# Designing a minibinder for a Paniceae Bet v I/Major latex protein domain

The starting design is a 69-residue minibinder that lays two helices against a Bet v I/Major latex protein domain-containing protein from Paniceae. All structures and binding effects here are computed predictions, not measurements.

Target sequence: MVAGNITEEVTTAVSAELLWKATFAGDESALRKVLAGLIDAVEVKGDGGPGSLFTLKFNPAVGAATVLKSRLAARDSAARVISWDEVVVEGGEVAAEQFKSQVVQVKVEPAGAGGCVAKLTVEYERLDGTPLSPVDQAKLMKGYVGFIKKAEENLVARPGEFA

Starting binder: SKKLSKKTKARIKRLRKSIKELMEAIEKVKKEIAALGEDDEEEREEKERELDRLAFRAREQMEFLRALQ

This is the structural model for those sequences.
Amino acid sequence: MVAGNITEEVTTAVSAELLWKATFAGDESALRKVLAGLIDAVEVKGDGGPGSLFTLKFNPAVGAATVLKSRLAARDSAARVISWDEVVVEGGEVAAEQFKSQVVQVKVEPAGAGGCVAKLTVEYERLDGTPLSPVDQAKLMKGYVGFIKKAEENLVARPGEFA
Amino acid sequence: SKKLSKKTKARIKRLRKSIKELMEAIEKVKKEIAALGEDDEEEREEKERELDRLAFRAREQMEFLRALQ
Repeated sequence: MVAGNITEEVTTAVSAELLWKATFAGDESALRKVLAGLIDAVEVKGDGGPGSLFTLKFNPAVGAATVLKSRLAARDSAARVISWDEVVVEGGEVAAEQFKSQVVQVKVEPAGAGGCVAKLTVEYERLDGTPLSPVDQAKLMKGYVGFIKKAEENLVARPGEFA
Repeated sequence: SKKLSKKTKARIKRLRKSIKELMEAIEKVKKEIAALGEDDEEEREEKERELDRLAFRAREQMEFLRALQ
């Protein structure tokens, strides 16, 4: 059984507090607004805490992905750490069906000049026991980096909507 | 089935393969749990969490598969 671990750091111009509040703190309305243009809908099954299923429906104009279903594993607002398991990824470049588990963690930390760093980690285990190719690793991380950069774009463009 | 696009048929095939493999992994974990002794409480809890994750994933993929057909 082979597990993989991929880490990327994403620097943003917005504060750790704002990125966390708008994207990861559990405010469904904020999440819909901060990912506007990328996703068309967010649906939550459960109370929004660990074990809840989040369904994101993508804007068909922006790519091949159509649906993402994620099960929240942990949210620690004091540490600004969140993690979830990707259980369905429809239309993306790296299909969730190949995984026994695909757990994404984001830790948000303050950085200089009022910005922040999002430390993105994906821990995965594939059903066939093999590691992802470097190309597929890059494709997987590009998608998650894209989520963070879209959130940054909207926060910069519409700061008053997330106060 | 004749109404389904080539792309949708490929998605169905991948989902069926994944679900079958998840069910096999679930059965393997169940056997591992059954083989644990009374002094293996921490390992039992870890394997039961793994079982929950696999079962959840399989159920969600089965529901998605049903919606495609």

Binder helix 1 runs past target Glu90, Glu97 and Leu127. Helix 2 crosses the target's strands, where Leu53, Val87 and Val88 form a hydrophobic patch among charged residues. Below, residues belong to the binder unless marked as the target's.

## Trial 1: Arg11Phe and Glu60Ile

Carrying Arg11Phe and Glu60Ile, the binder is predicted to attach more firmly, and this variant becomes the current lead. On helix 1, Phe11 gives up a salt bridge to target Glu90 but lies against target Glu90 and Glu97. On helix 2, Ile60 still meets target Leu53 and Val87 and, like Phe64, now reaches target Lys69. Isoleucine plausibly suits this greasy patch better than a carboxylate, though neither swap is tested alone.

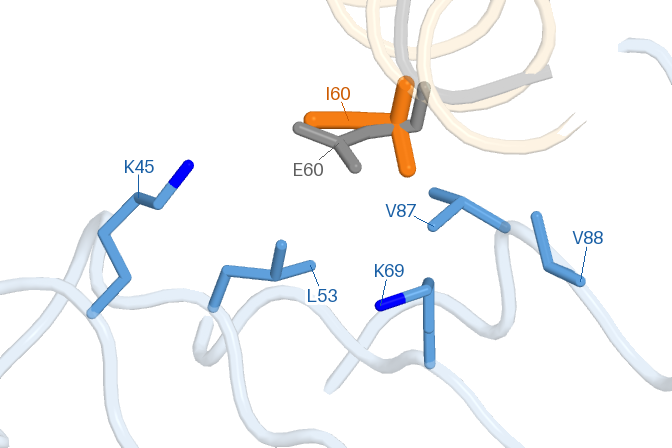
Glu60Ile (old side chain gray, new orange) with target Leu53, Lys69 and Val87 (blue). The close-ups each come from a single predicted structure, whose polar contacts are dashed; the text goes by what most predictions agree on, which may be fewer bonds.

## Trial 2: Arg14Gln and Phe56His

Following Arg14Gln and Phe56His, the complex shows greatly impaired predicted binding. In the current lead, Arg14 pairs with target Glu97, and Phe56 covers target Leu53, Arg71 and Val87. Either interaction may suffer, but the variant cannot be placed reliably.

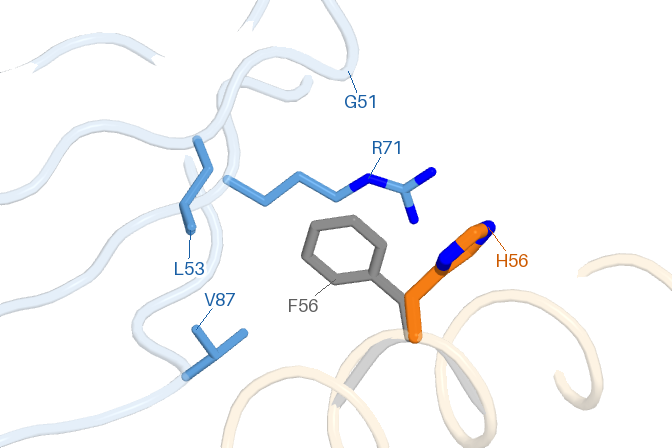
Phe56His overlaid on the earlier pose, with target Leu53, Arg71 and Val87.

## Trial 3: Ala25Asp and Ile60Trp

In the presence of Ala25Asp and Ile60Trp, modelled binding appears sharply diminished. Asp25 turns a glancing contact with target Lys100 into a salt bridge. Trp60, however, trades target Lys69 and Val87 for target Lys45, and Leu22 leaves target Leu127. The indole may be too bulky for isoleucine's place.

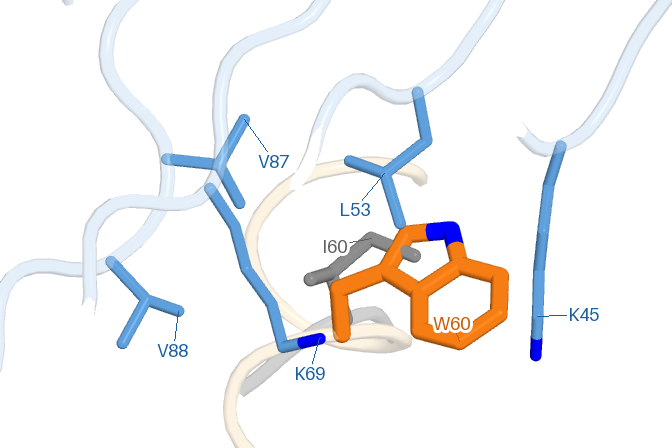
Ile60Trp with target Lys45, Leu53, Lys69 and Val87.

## Trial 4: Ile60His and Glu63Gln

Carrying Ile60His and Glu63Gln, the binder is expected to attach far less firmly. No dependable arrangement emerges. Glu63 only grazes target Lys45 in the current lead, so a polar histidine on the hydrophobic patch seems the likelier cause.

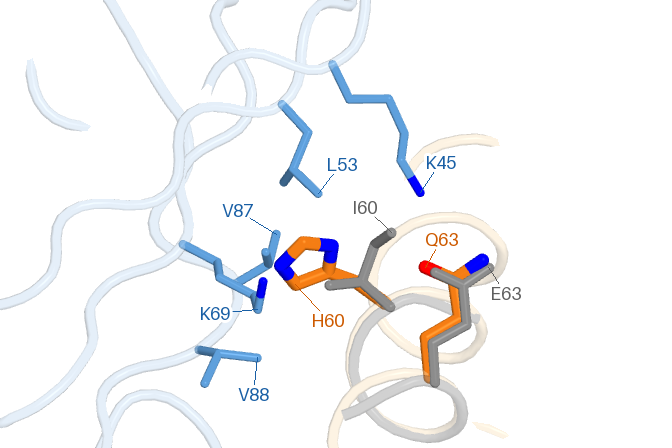
Ile60His and Glu63Gln overlaid on the earlier pose, with target Lys45, Leu53 and Val87.

## Trial 5: Phe11Leu and Phe64Val

Following Phe11Leu and Phe64Val, predicted binding is essentially unchanged, and the current lead stays. Leu11 keeps target Glu90 but loses target Glu97. Val64 retains target Lys69 while giving up target Val67, Val88 and Glu90. Smaller hydrophobic residues seem adequate despite their shorter reach.

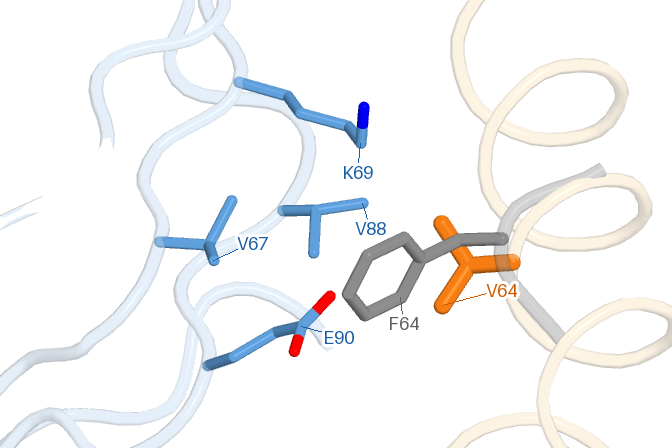
Phe64Val with target Val67, Lys69, Val88 and Glu90.

## Trial 6: Arg14Asp and Arg57Trp

With Arg14Asp and Arg57Trp present, computed binding appears severely diminished. The variant's placement is uncertain. In the current lead, Arg57 forms a salt bridge with target Asp85 and hydrogen-bonds to the target backbone, a network tryptophan is unlikely to reproduce. Asp14 may also repel target Glu97.

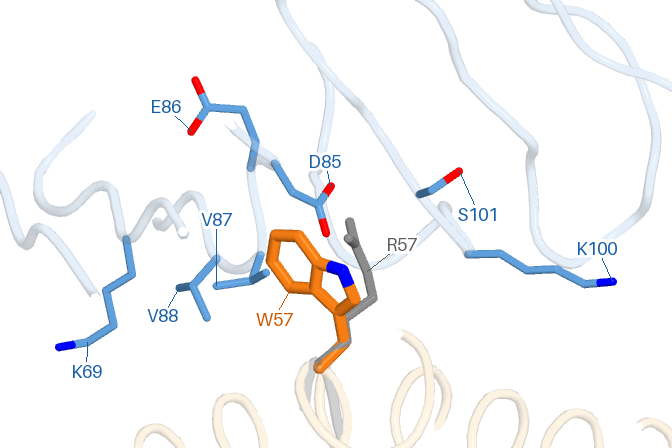
Arg57Trp overlaid on the earlier pose, with target Asp85, Glu86, Val87 and Lys100.

## Trial 7: Arg14Glu and Phe64Val

Carrying Arg14Glu and Phe64Val, the binder is predicted to hold much less firmly. Its contacts cannot be assigned. Since Val64 is tolerated alongside Leu11 in trial 5, suspicion falls on the charge reversal facing target Glu97.

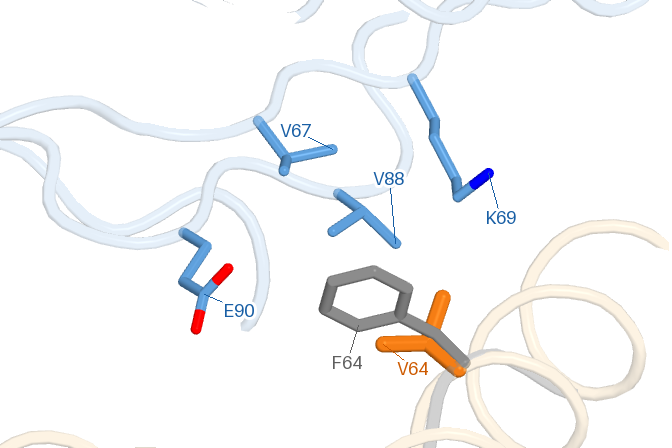
Phe64Val overlaid on the earlier pose, with target Val67, Lys69 and Val88.

## Trial 8: Ser18Tyr and Phe56Glu

Following Ser18Tyr and Phe56Glu, the complex shows about the same modelled binding, so neither is kept. Tyr18 moves a backbone hydrogen bond from target Glu97 to target Phe99 and reaches target Leu127, which Leu22 releases. Glu56 stays against target Arg71 but loses target Leu53 and Val87. New salt bridges, from Glu50 to target Lys100 and Glu63 to target Lys45, may help offset the losses.

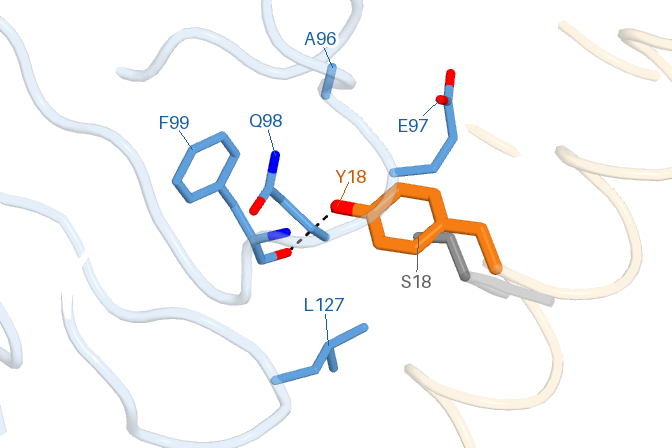
Ser18Tyr with target Glu97, Phe99 and Leu127.

## Trial 9: Glu21Gly and Ala55Gln

In the presence of Glu21Gly and Ala55Gln, predicted binding appears enhanced, and both join the current lead. Gly21 largely withdraws from target Leu127, while position 55 has no lasting target contact before or after. Phe11 gains target Val89, perhaps because helix 1 settles differently, but the contacts do not clearly explain the improvement.

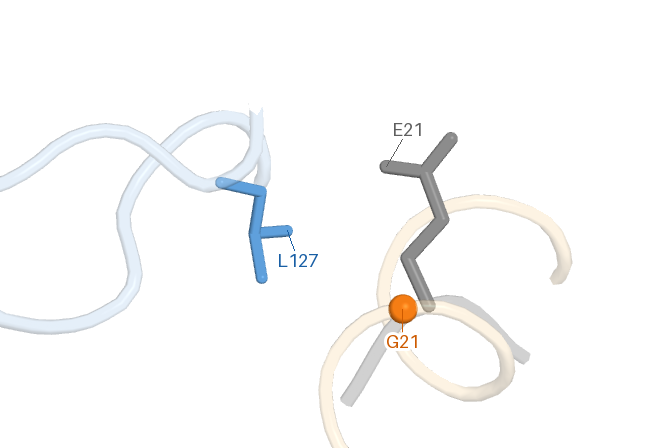
Glu21Gly with target Leu127.

## Trial 10: Ser18Gln and Glu63Ala

Carrying Ser18Gln and Glu63Ala, the binder is expected to attach less firmly. Gln18 hydrogen-bonds to the target backbone at Ala96 and Phe99 instead of Glu97, and Ala63 loses a faint contact with target Lys45. Meanwhile Arg57 loses its bond to target Ala96, Phe11 leaves target Glu97, and Leu22 leaves target Leu127. Glutamine may be gaining bonds at its neighbours' expense.

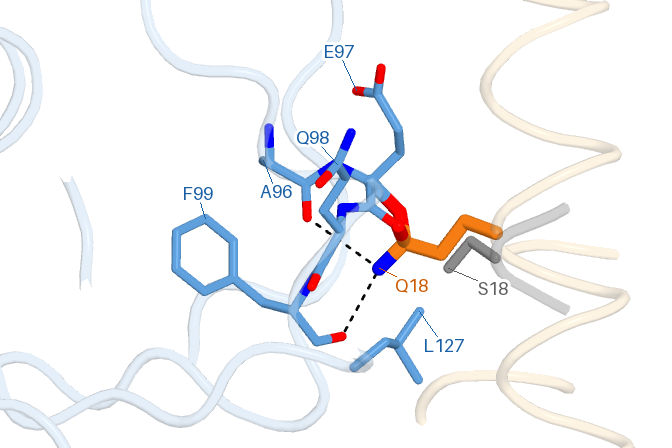
Ser18Gln with target Ala96, Glu97 and Phe99.

## Trial 11: Arg14Ser and Glu63Asp

Following Arg14Ser and Glu63Asp, computed binding is roughly unchanged, and the current lead stands. Ser14 only brushes target Glu97, and Asp63 has no stable partner. The Arg14 salt bridge thus looks dispensable, suggesting that acids here hurt through repulsion.

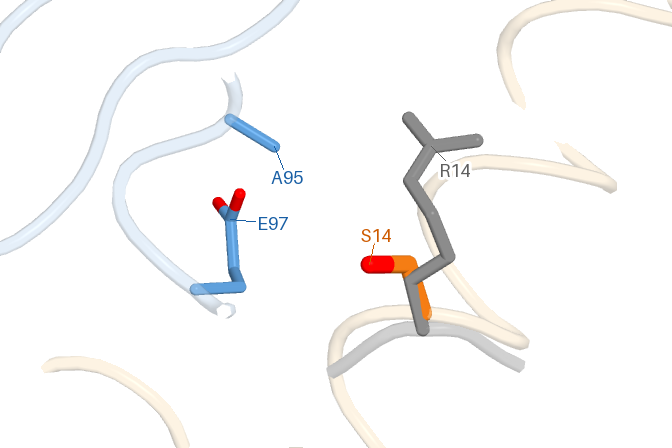
Arg14Ser with target Ala95 and Glu97.

## Trial 12: Phe11Leu and Arg57His

With Phe11Leu and Arg57His present, modelled binding appears greatly diminished. Leu11 meets only target Glu90. His57 keeps only target Val87, losing the backbone hydrogen bonds and the salt bridge to target Asp85. Because Leu11 is tolerated in trial 5, losing arginine's long, charged side chain probably matters most.

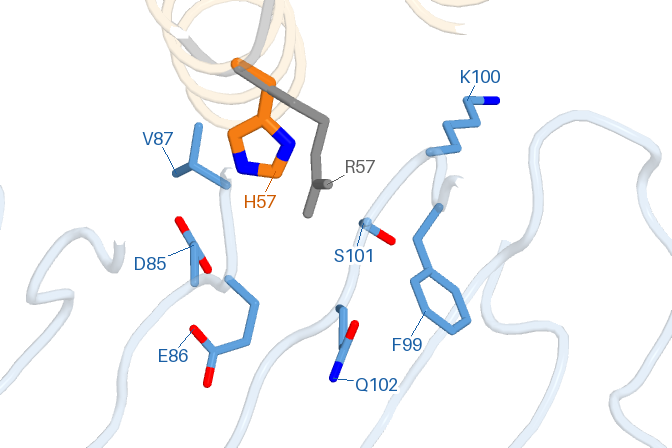
Arg57His with target Asp85, Glu86, Val87 and Lys100.

## Trial 13: Phe56Ala and Gln61Lys

Carrying Phe56Ala and Gln61Lys, the binder is predicted to attach less firmly. Ala56 touches target Arg71 but no longer target Leu53 or Val87. Lys61 rests against target Val87 without glutamine's hydrogen bond to its backbone. Either loss could outweigh gains elsewhere, including a salt bridge from Glu50 to target Lys100.

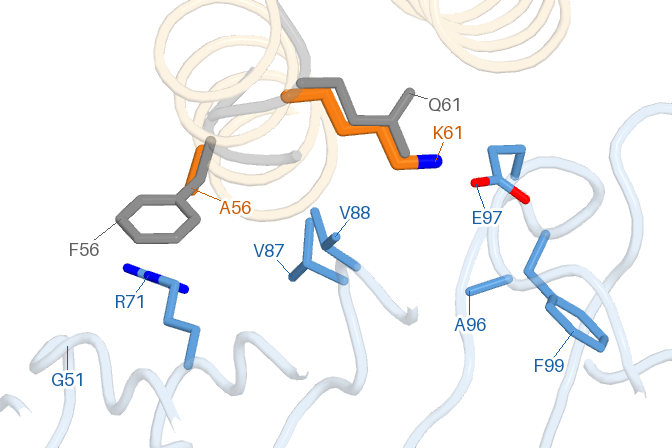
Gln61Lys and Phe56Ala with target Arg71, Val87 and Val88.

## Trial 14: Phe11Gln and Phe64Trp

Following Phe11Gln and Phe64Trp, the complex shows impaired predicted binding. Gln11 hydrogen-bonds to target Glu97 but loses target Val89, while Trp64 has the same partners as Phe64. Reduced nonpolar contact at position 11 is a plausible cause, though tryptophan's bulk may contribute.

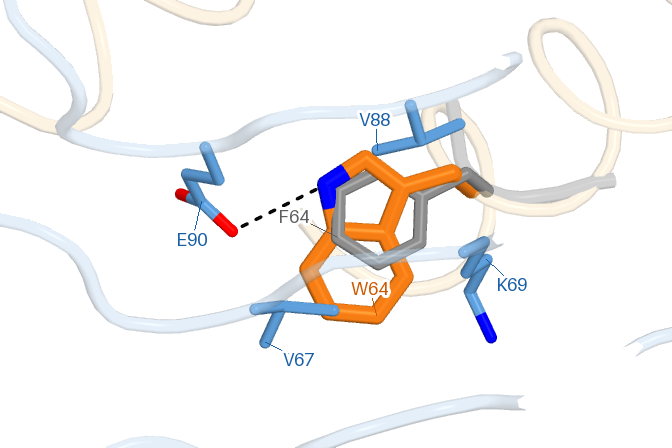
Phe64Trp with target Val67, Lys69, Val88 and Glu90.

## Trial 15: Phe11Arg and Glu41Ala

In the presence of Phe11Arg and Glu41Ala, computed binding appears diminished. Arg11 restores the salt bridge to target Glu90 but loses target Val89 and Glu97, and Phe64 slips off target Val67. Position 41 makes no persistent target contact, so the result suggests that a ring serves position 11 better than a charge pair.

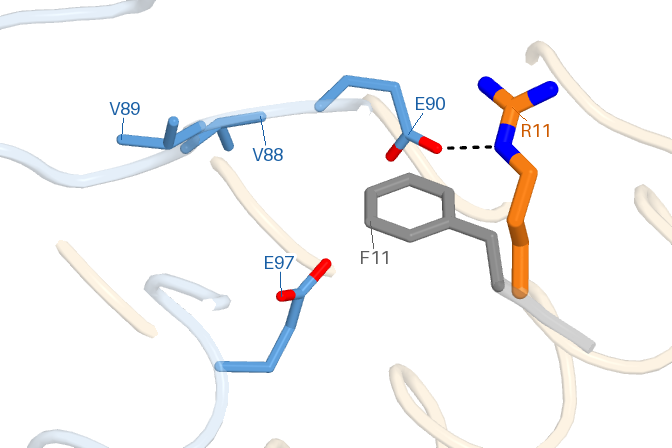
Phe11Arg with target Val89, Glu90 and Glu97.

## Trial 16: Asp52Ile and Arg53Glu

Carrying Asp52Ile and Arg53Glu, the binder is expected to hold far less firmly. Where it would sit is unclear. In the current lead, Asp52 forms a salt bridge with target Arg71, which Arg53 only skims. Removing that bridge may be responsible, but the neighbouring charge reversal cannot be excluded.

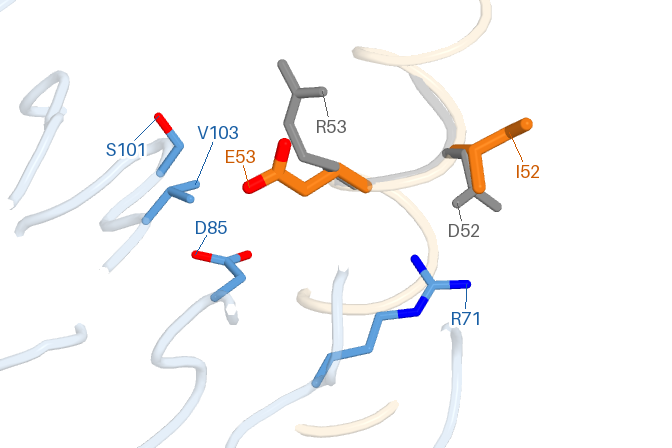
Arg53Glu and Asp52Ile overlaid on the earlier pose, with target Arg71 and Asp85.

## The final design

The best design comes from trial 9 and carries Arg11Phe, Glu21Gly, Ala55Gln and Glu60Ile. Its predicted binding is far better than the starting design's, and its interface is modelled with confidence.

Final binder: SKKLSKKTKAFIKRLRKSIKGLMEAIEKVKKEIAALGEDDEEEREEKERELDRLQFRARIQMEFLRALQ

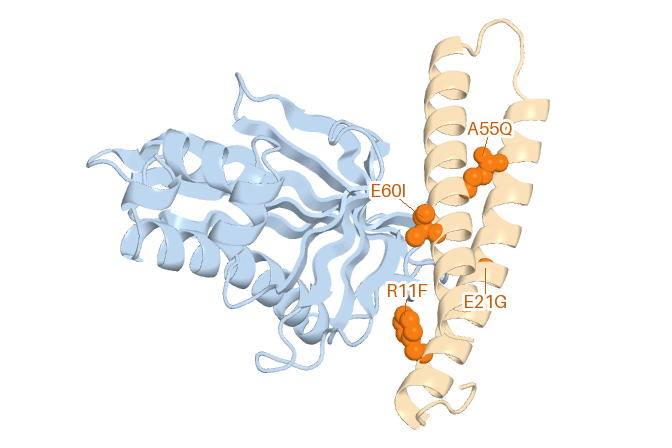
The final complex, with the target pale blue, the binder pale orange and side chains changed from the start as orange spheres.

## What this target wants

Because swaps come in pairs, preferences at single positions are inferences. On helix 2, the predictions favor arginine at 57 to engage target Asp85 and nearby backbone, and a medium-sized aliphatic residue at 60 over target Leu53 and Val87. They also favor keeping Asp52 opposite target Arg71 and Gln61 bonded to the backbone of target Val87. Phenylalanine suits 56 and 64, although Glu56 and Val64 are each tolerated in one pairing.

On helix 1, the predictions favor a hydrophobic residue at 11, with phenylalanine reaching target Val89, Glu90 and Glu97. Position 14 accepts arginine or serine, and 18 accepts serine or, alongside Glu56, tyrosine. Gly21 and Gln55 help as a pair, for unclear reasons.

The predictions argue against replacing Arg57, placing histidine or tryptophan at 60, making 11 polar, or setting an acid at 14 opposite target Glu97. They also caution against giving up hydrophobic contact for an extra salt bridge or hydrogen bond.